A phenylalanine at the very end of the target chain offered its aromatic ring to the binder, beside a site made mostly of loops and a short stretch of strand. The target was a NIL domain-containing protein from Pseudomonadota, possibly a single domain of it, and the binder was a nanobody. All structures and binding effects described here were computed, not measured.

Target sequence: MNFKECQEKTKSSIIKVSDKGSTHATFLNKENFSYTVVKFDGCVVKNAIACDWIIEKAGVGRLVVELKGSDVDHAAEQIAAALRFLQEKGLKDLKVAALIICSRYPSIDTKVQRIKQRLARDYRAPVTVKTDGRNLVFDKLLKF

Starting nanobody, numbered sequentially rather than by an antibody scheme: EVQLVESGGGLVQAGGSLRLSCVASGITISNSYMAWYRQPPGNERDWVATIYGSRTNYADSVKGRFTVSRDNAKNTLYLQMNSLEPEDTATYYCWDVSKNIWGQGTLVTVSS

Predicted structure:
Amino acid sequence: MNFKECQEKTKSSIIKVSDKGSTHATFLNKENFSYTVVKFDGCVVKNAIACDWIIEKAGVGRLVVELKGSDVDHAAEQIAAALRFLQEKGLKDLKVAALIICSRYPSIDTKVQRIKQRLARDYRAPVTVKTDGRNLVFDKLLKF
Amino acid sequence: EVQLVESGGGLVQAGGSLRLSCVASGITISNSYMAWYRQPPGNERDWVATIYGSRTNYADSVKGRFTVSRDNAKNTLYLQMNSLEPEDTATYYCWDVSKNIWGQGTLVTVSS
């Protein structure tokens, strides 16, 4: 996977992604594994529906990430578009999953279950929805 | 007792070949998400290769020289390393990614 200027390779002990607001997600990386962090919306994909970030842990998996998803149905469409993009680019060599960080979890609980079922059916991608994206463990989000 | 045990490391001259083995016990690794990582002296662990079902993937630095494979009957993961270079010197680890089980490692030293 190579998206040139839209990506950063890093072995930092904490992997961080954020939106223009205060919303962020961090992934613990105490053993300094190699990650590729891709700015998807506004860099790889312009003027089309896209999730915010794609994160690859080398040899382990890819995570498509939507931050500040106050509308879970819209976030699901952004995630689906990113998963479809990966399939169309032939990037099927690794496990894929999705992460949605949203401002309010309880108000979207029923919708969350429908979205998880749809994306698992259509893309074999487990979905995690959280209101707090701090100190995540990347491998657990792949739900092997 | 669940464990992964690597073997086949040693000293080899540049241009040479080695085959590493990773024998699993207490678990079955057929069709598991398995990887090889290596840790060069004084450095962090680097990804080498991954095998999942029939799919294989390699780090750019080893592509075309290393081959990962699996023997389900022997419950063993292999790494065939050809055209070895001094920069391939490292402790090589087998990892069952889905179960998060690491082997203890086997040392490979490539001399000039």

That terminal residue was Phe144, and the site also included the target's Phe33, Ala58 to Gly61 and Lys92 to Lys95. Every mutation was made in the nanobody, on the running best, which began as the starting design.

## Trial 1: Tyr33→Gln and Ser98→Asp

Tyr33, in CDR1, hydrogen-bonded to the target's backbone at Val60 and Lys95 and lay against those residues and Phe144. Ser98, in CDR3, also touched Phe144. Per the model, the pair probably impaired recognition severely. No reliable pose emerged. A carboxylate beside a phenyl ring may have been unfavorable, but the mutations could not be judged separately.

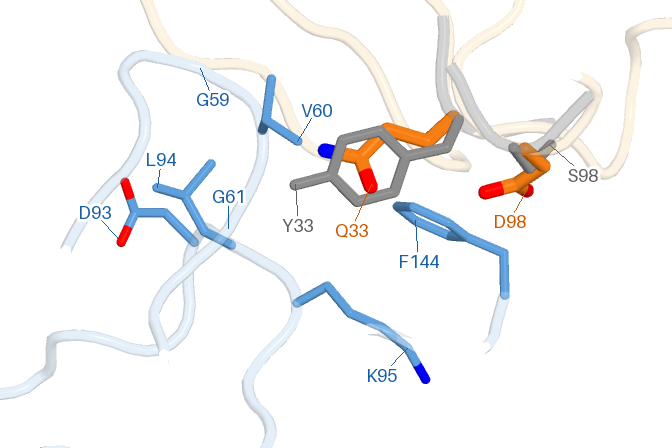
Tyr33→Gln and Ser98→Asp overlaid on the earlier pose near the target's Val60, Lys95 and Phe144, with old side chains gray, new ones orange and target residues blue. Each close-up shows one of several predicted models, with close polar atoms joined by dashes; the text counts only contacts that most of the models share.

## Trial 2: Val97→Thr

Val97, in CDR3, rested against the target's Phe144. Predicted binding of the variant was far weaker than that of the running best, and it could not be placed with confidence. Threonine has nearly valine's shape but trades a methyl for a hydroxyl, suggesting that this spot needed a nonpolar surface.

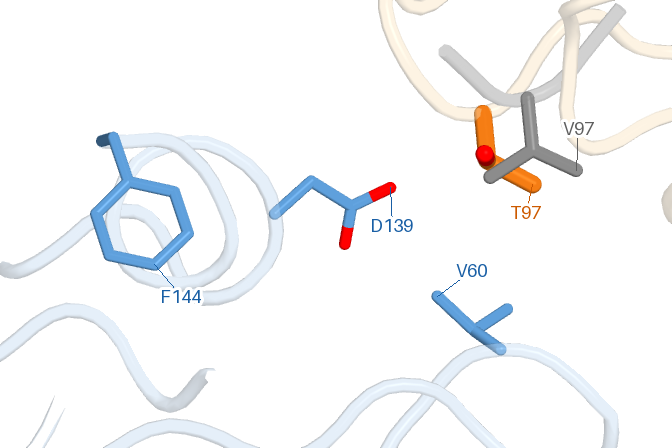
Val97→Thr with the target's Val60, Asp139 and Phe144.

## Trial 3: Val97→Ile

The same valine, next to the target's Phe144, was lengthened by one carbon. The variant was a better predicted binder and became the running best. Ile97 kept the Phe144 contact and also reached the target's Val60, probably filling the hydrophobic space more completely.

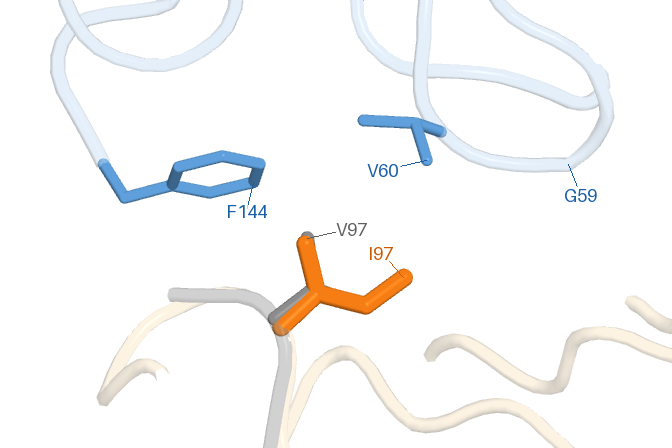
Val97→Ile with the target's Gly59, Val60 and Phe144.

## Trial 4: Tyr33→Leu and Arg55→His

Tyr33 linked the target's Val60, Lys95 and Phe144, while Arg55, in CDR2, hydrogen-bonded to the backbone of the target's Lys92. Per the model, these mutations probably impaired recognition greatly, leaving no dependable pose. Leucine's side chain cannot hydrogen-bond and histidine lacks arginine's reach, so either could have contributed.

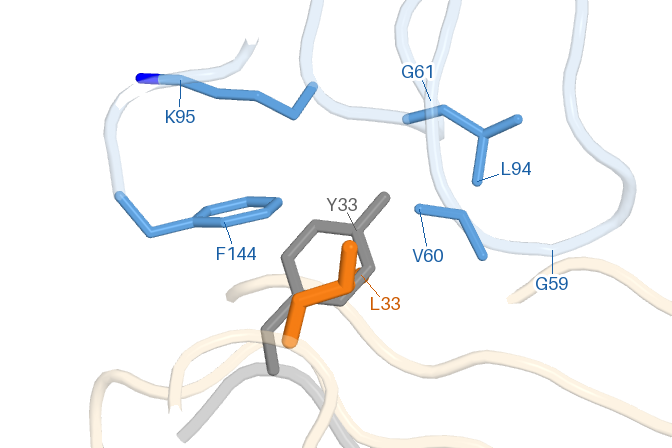
Tyr33→Leu with the target's Val60, Leu94, Lys95 and Phe144.

## Trial 5: Asn57→Lys

Asn57, in CDR2, touched and hydrogen-bonded to the target's Asp93. The variant's computed binding was stronger than that of the running best, so Lys57 was carried forward. It formed a salt bridge with Asp93 and lay along that residue and the target's Leu94. These gains apparently outweighed its proximity to the target's positively charged Arg62.

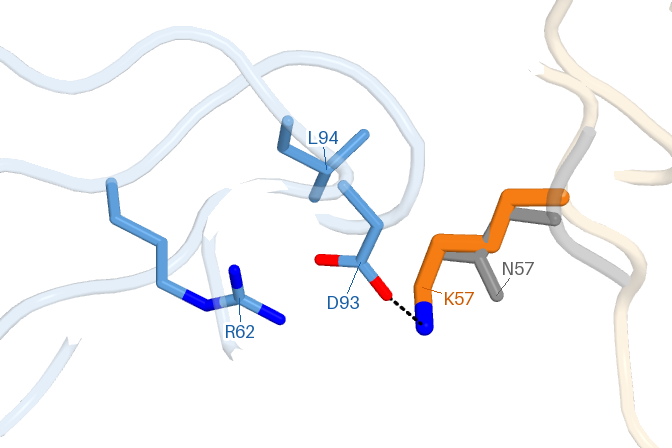
Asn57→Lys with the target's Arg62, Asp93 and Leu94.

## Trial 6: Tyr33→Phe and Lys57→Ser

Tyr33 bonded to the target's backbone at Val60 and Lys95, and Lys57 paired with the target's Asp93 while touching Leu94. The variant was predicted to be a worse binder than the running best.

The new phenylalanine met the target's Leu94, Lys95 and Phe144 but, lacking a hydroxyl, made no backbone hydrogen bonds. Ser57 merely touched Asp93. New contacts from Thr50 to the target's Gly59 and from Arg55 to its Lys92 apparently did not offset the polar interactions lost at both mutated positions.

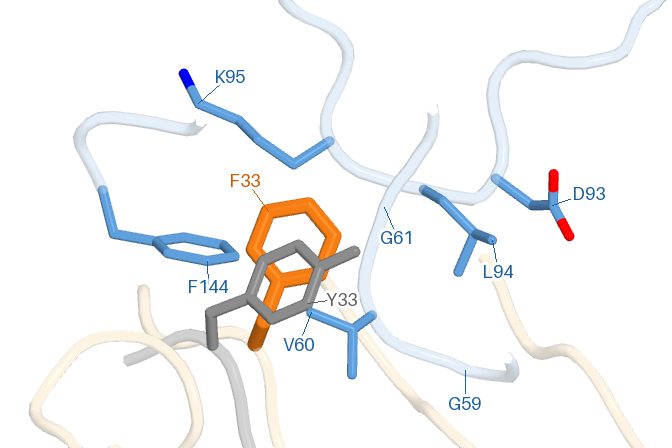
Tyr33→Phe with the target's Val60, Leu94, Lys95 and Phe144.

## Trial 7: Tyr33→Phe and Ser98→Asn

Tyr33, bonded to the target's backbone, and Ser98 both bordered the target's Phe144. Per the model, the combination probably impaired recognition severely, and its placement was uncertain. The missing tyrosine hydroxyl, a bulkier polar group beside Phe144, or both may have been responsible.

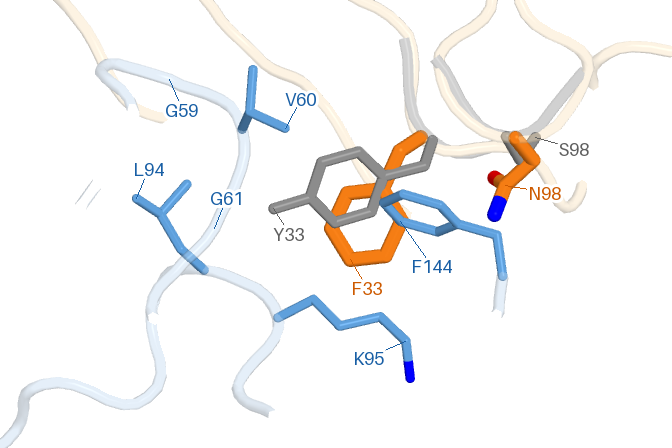
Tyr33→Phe and Ser98→Asn overlaid on the earlier pose near the target's Val60, Lys95 and Phe144.

## Trial 8: Tyr52→Trp and Lys57→Thr

Tyr52, in CDR2, had no persistent contact with the target. Lys57 paired with the target's Asp93 and touched Leu94, close to Arg62. Predicted binding was stronger than that of the running best, and both mutations were kept.

Trp52 settled against the target's Leu94 and Lys95. Thr57 hydrogen-bonded to Asp93 and still touched Leu94, which Thr50 now met too. The larger ring plausibly buried more nonpolar surface, while neutral threonine avoided repulsion from Arg62, though neither mutation was tried alone.

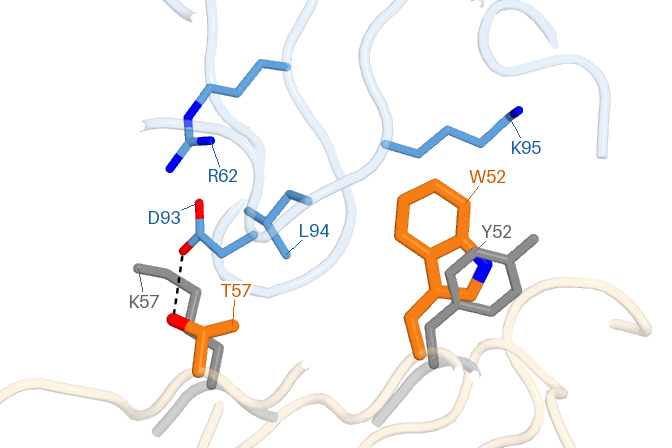
Tyr52→Trp and Lys57→Thr with the target's Arg62, Asp93, Leu94 and Lys95.

## Trial 9: Tyr33→Ile and Arg55→Lys

Tyr33 now touched the target's Leu94 in addition to its earlier partners. Arg55 bonded to the target's Lys92 backbone and sat near the like-charged Arg124. The variant was a far worse predicted binder than the running best, with no trustworthy pose. Lysine preserved the charge at 55, but isoleucine offered neither a ring nor a polar tip at 33, a possible cause that this pairing could not isolate.

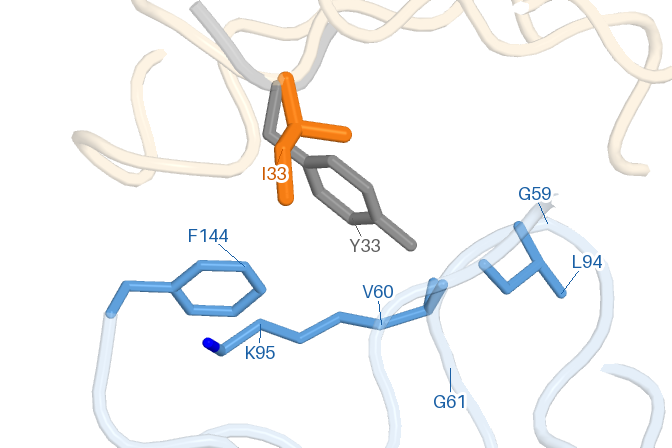
Tyr33→Ile overlaid on the earlier pose near the target's Val60, Leu94, Lys95 and Phe144.

## Trial 10: Tyr33→Met and Thr50→Asn

Tyr33 bonded to the target's backbone at Val60 and Lys95. Thr50, in CDR2, did so at Gly59 and touched the target's Leu94. Per the model, the pair probably impaired recognition greatly, and no convincing complex resulted. Methionine cannot donate tyrosine's hydrogen bond and asparagine lacks threonine's methyl, so either loss could have mattered.

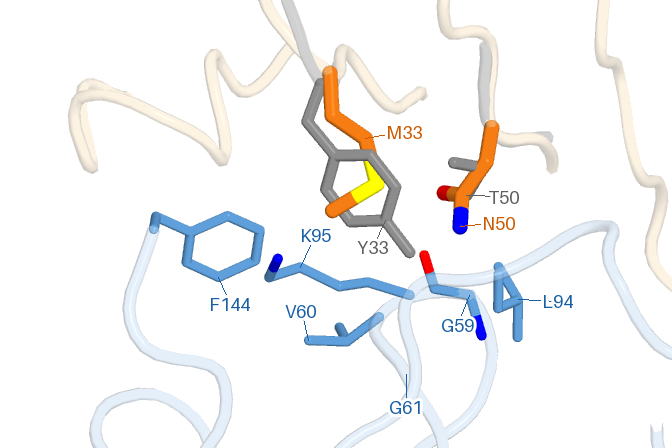
Tyr33→Met and Thr50→Asn overlaid on the earlier pose near the target's Gly59, Val60, Leu94 and Lys95.

## Trial 11: Tyr33→Ile

Only Tyr33 changed, with its backbone bonds and its contacts to the target's Val60, Leu94, Lys95 and Phe144. Computed binding was far weaker than that of the running best. Ile33 touched only Phe144, and Thr50 lost its contact with Leu94. A branched hydrocarbon seemed unable to replace a long side chain with a polar tip, and this alone could have accounted for trial 9.

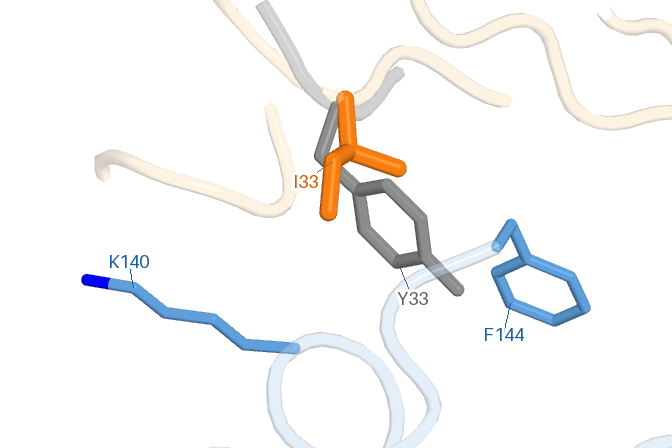
Tyr33→Ile, with the old binder overlaid on the new pose, near the target's Lys140 and Phe144.

## Trial 12: Tyr33→Gln

Tyr33, spanning the target's Val60, Leu94, Lys95 and Phe144, was again the sole residue mutated. The variant was predicted to be about as good a binder as the running best, which retained tyrosine.

Gln33 hydrogen-bonded to the target's backbone at Gly59, Val60 and Lys95 and touched Phe144, while Arg55 gained contacts with the target's Lys92 and Asp93. Reaching the backbone with a polar group therefore seemed more important than aromaticity. This cast suspicion on Asp98 in trial 1, although that variant had a different background.

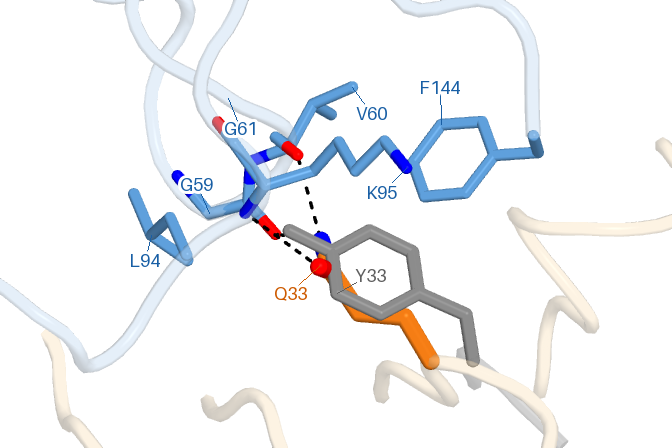
Tyr33→Gln with the target's Gly59, Val60, Lys95 and Phe144.

## Trial 13: Thr57→Gln and Ser98→Asn

Thr57 hydrogen-bonded to the target's Asp93 and touched Leu94, and Ser98 lay beside the target's Phe144. Per the model, the pair probably impaired recognition severely, with no credible pose. Position 57 had accommodated both an amide and a long side chain, making Asn98 the likelier cause, though an unproven one.

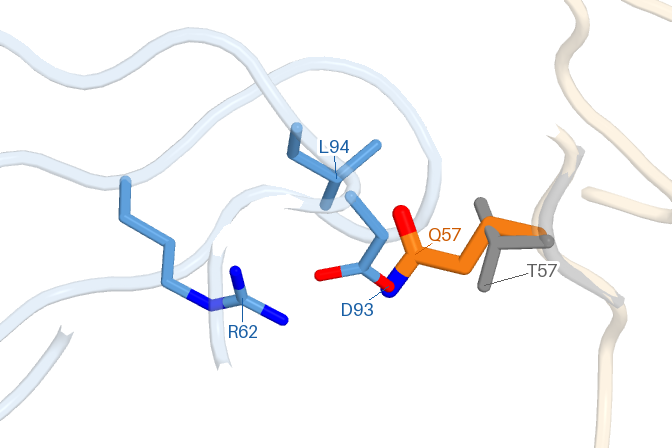
Thr57→Gln overlaid on the earlier pose near the target's Arg62, Asp93 and Leu94.

## Trial 14: Ser98→Gly

Ser98 had the target's Phe144 as its only partner. The variant's predicted binding was on par with that of the running best, and serine stayed. Gly98 only grazed the ring, suggesting that the serine side chain contributed little and that smallness mattered more here.

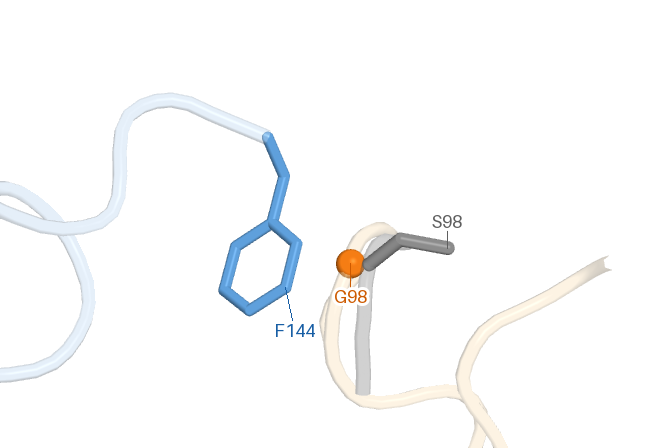
Ser98→Gly with the target's Phe144.

## Trial 15: Thr50→Asn and Arg55→Asp

Thr50 bonded to the target's Gly59 backbone and touched Leu94, while Arg55 bonded to the target's Lys92 backbone near Arg124. The variant was a far worse predicted binder than the running best and could not be positioned reliably. Aspartate might have complemented Arg124, but it cannot donate a hydrogen bond as arginine does. The effect of Asn50 remained entangled with that change.

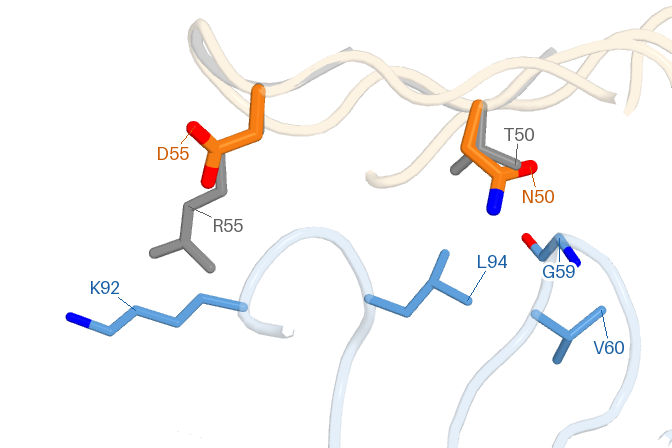
Thr50→Asn and Arg55→Asp overlaid on the earlier pose near the target's Gly59, Val60, Lys92 and Leu94.

## The resulting design

The best design was that of trial 8, carrying Tyr52→Trp, Asn57→Thr and Val97→Ile relative to the start. It was predicted to bind far better than the starting nanobody, with a confidently modelled interface.

Its sequence: EVQLVESGGGLVQAGGSLRLSCVASGITISNSYMAWYRQPPGNERDWVATIWGSRTTYADSVKGRFTVSRDNAKNTLYLQMNSLEPEDTATYYCWDISKNIWGQGTLVTVSS

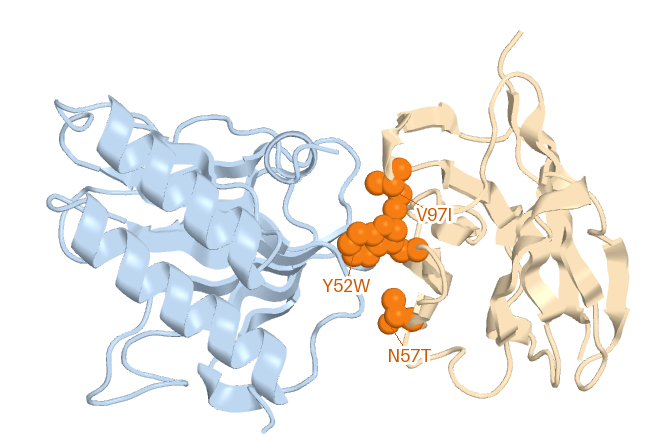
The whole final complex, with the target pale blue, the binder pale orange and side chains differing from the start as orange spheres.

## What the predictions favored

At binder position 33, the predictions favored a long side chain able to hydrogen-bond to the target's Val60 and Lys95 backbone, either tyrosine or glutamine. At 97 they favored a hydrophobic one, with isoleucine bridging the target's Val60 and Phe144. Small residues, serine or glycine, suited 98. In CDR2 they favored a partner for the target's Asp93 at 57, best as threonine combined with Trp52 against the target's Leu94 and Lys95.

The rest of the modelled interface went untested. The binder's Tyr37, Trp95 and Trp102 gathered around the target's Phe33, Trp47 covered its Ala58 and Gly59, Glu44 touched its Asn32, and Asp46 formed a salt bridge with its Lys11.

The predictions argued against nonpolar replacements at 33 and a hydroxyl at 97. They also discouraged aspartate or asparagine at 98 and replacing the backbone-bonding Thr50 or Arg55, although that evidence came only from paired mutations.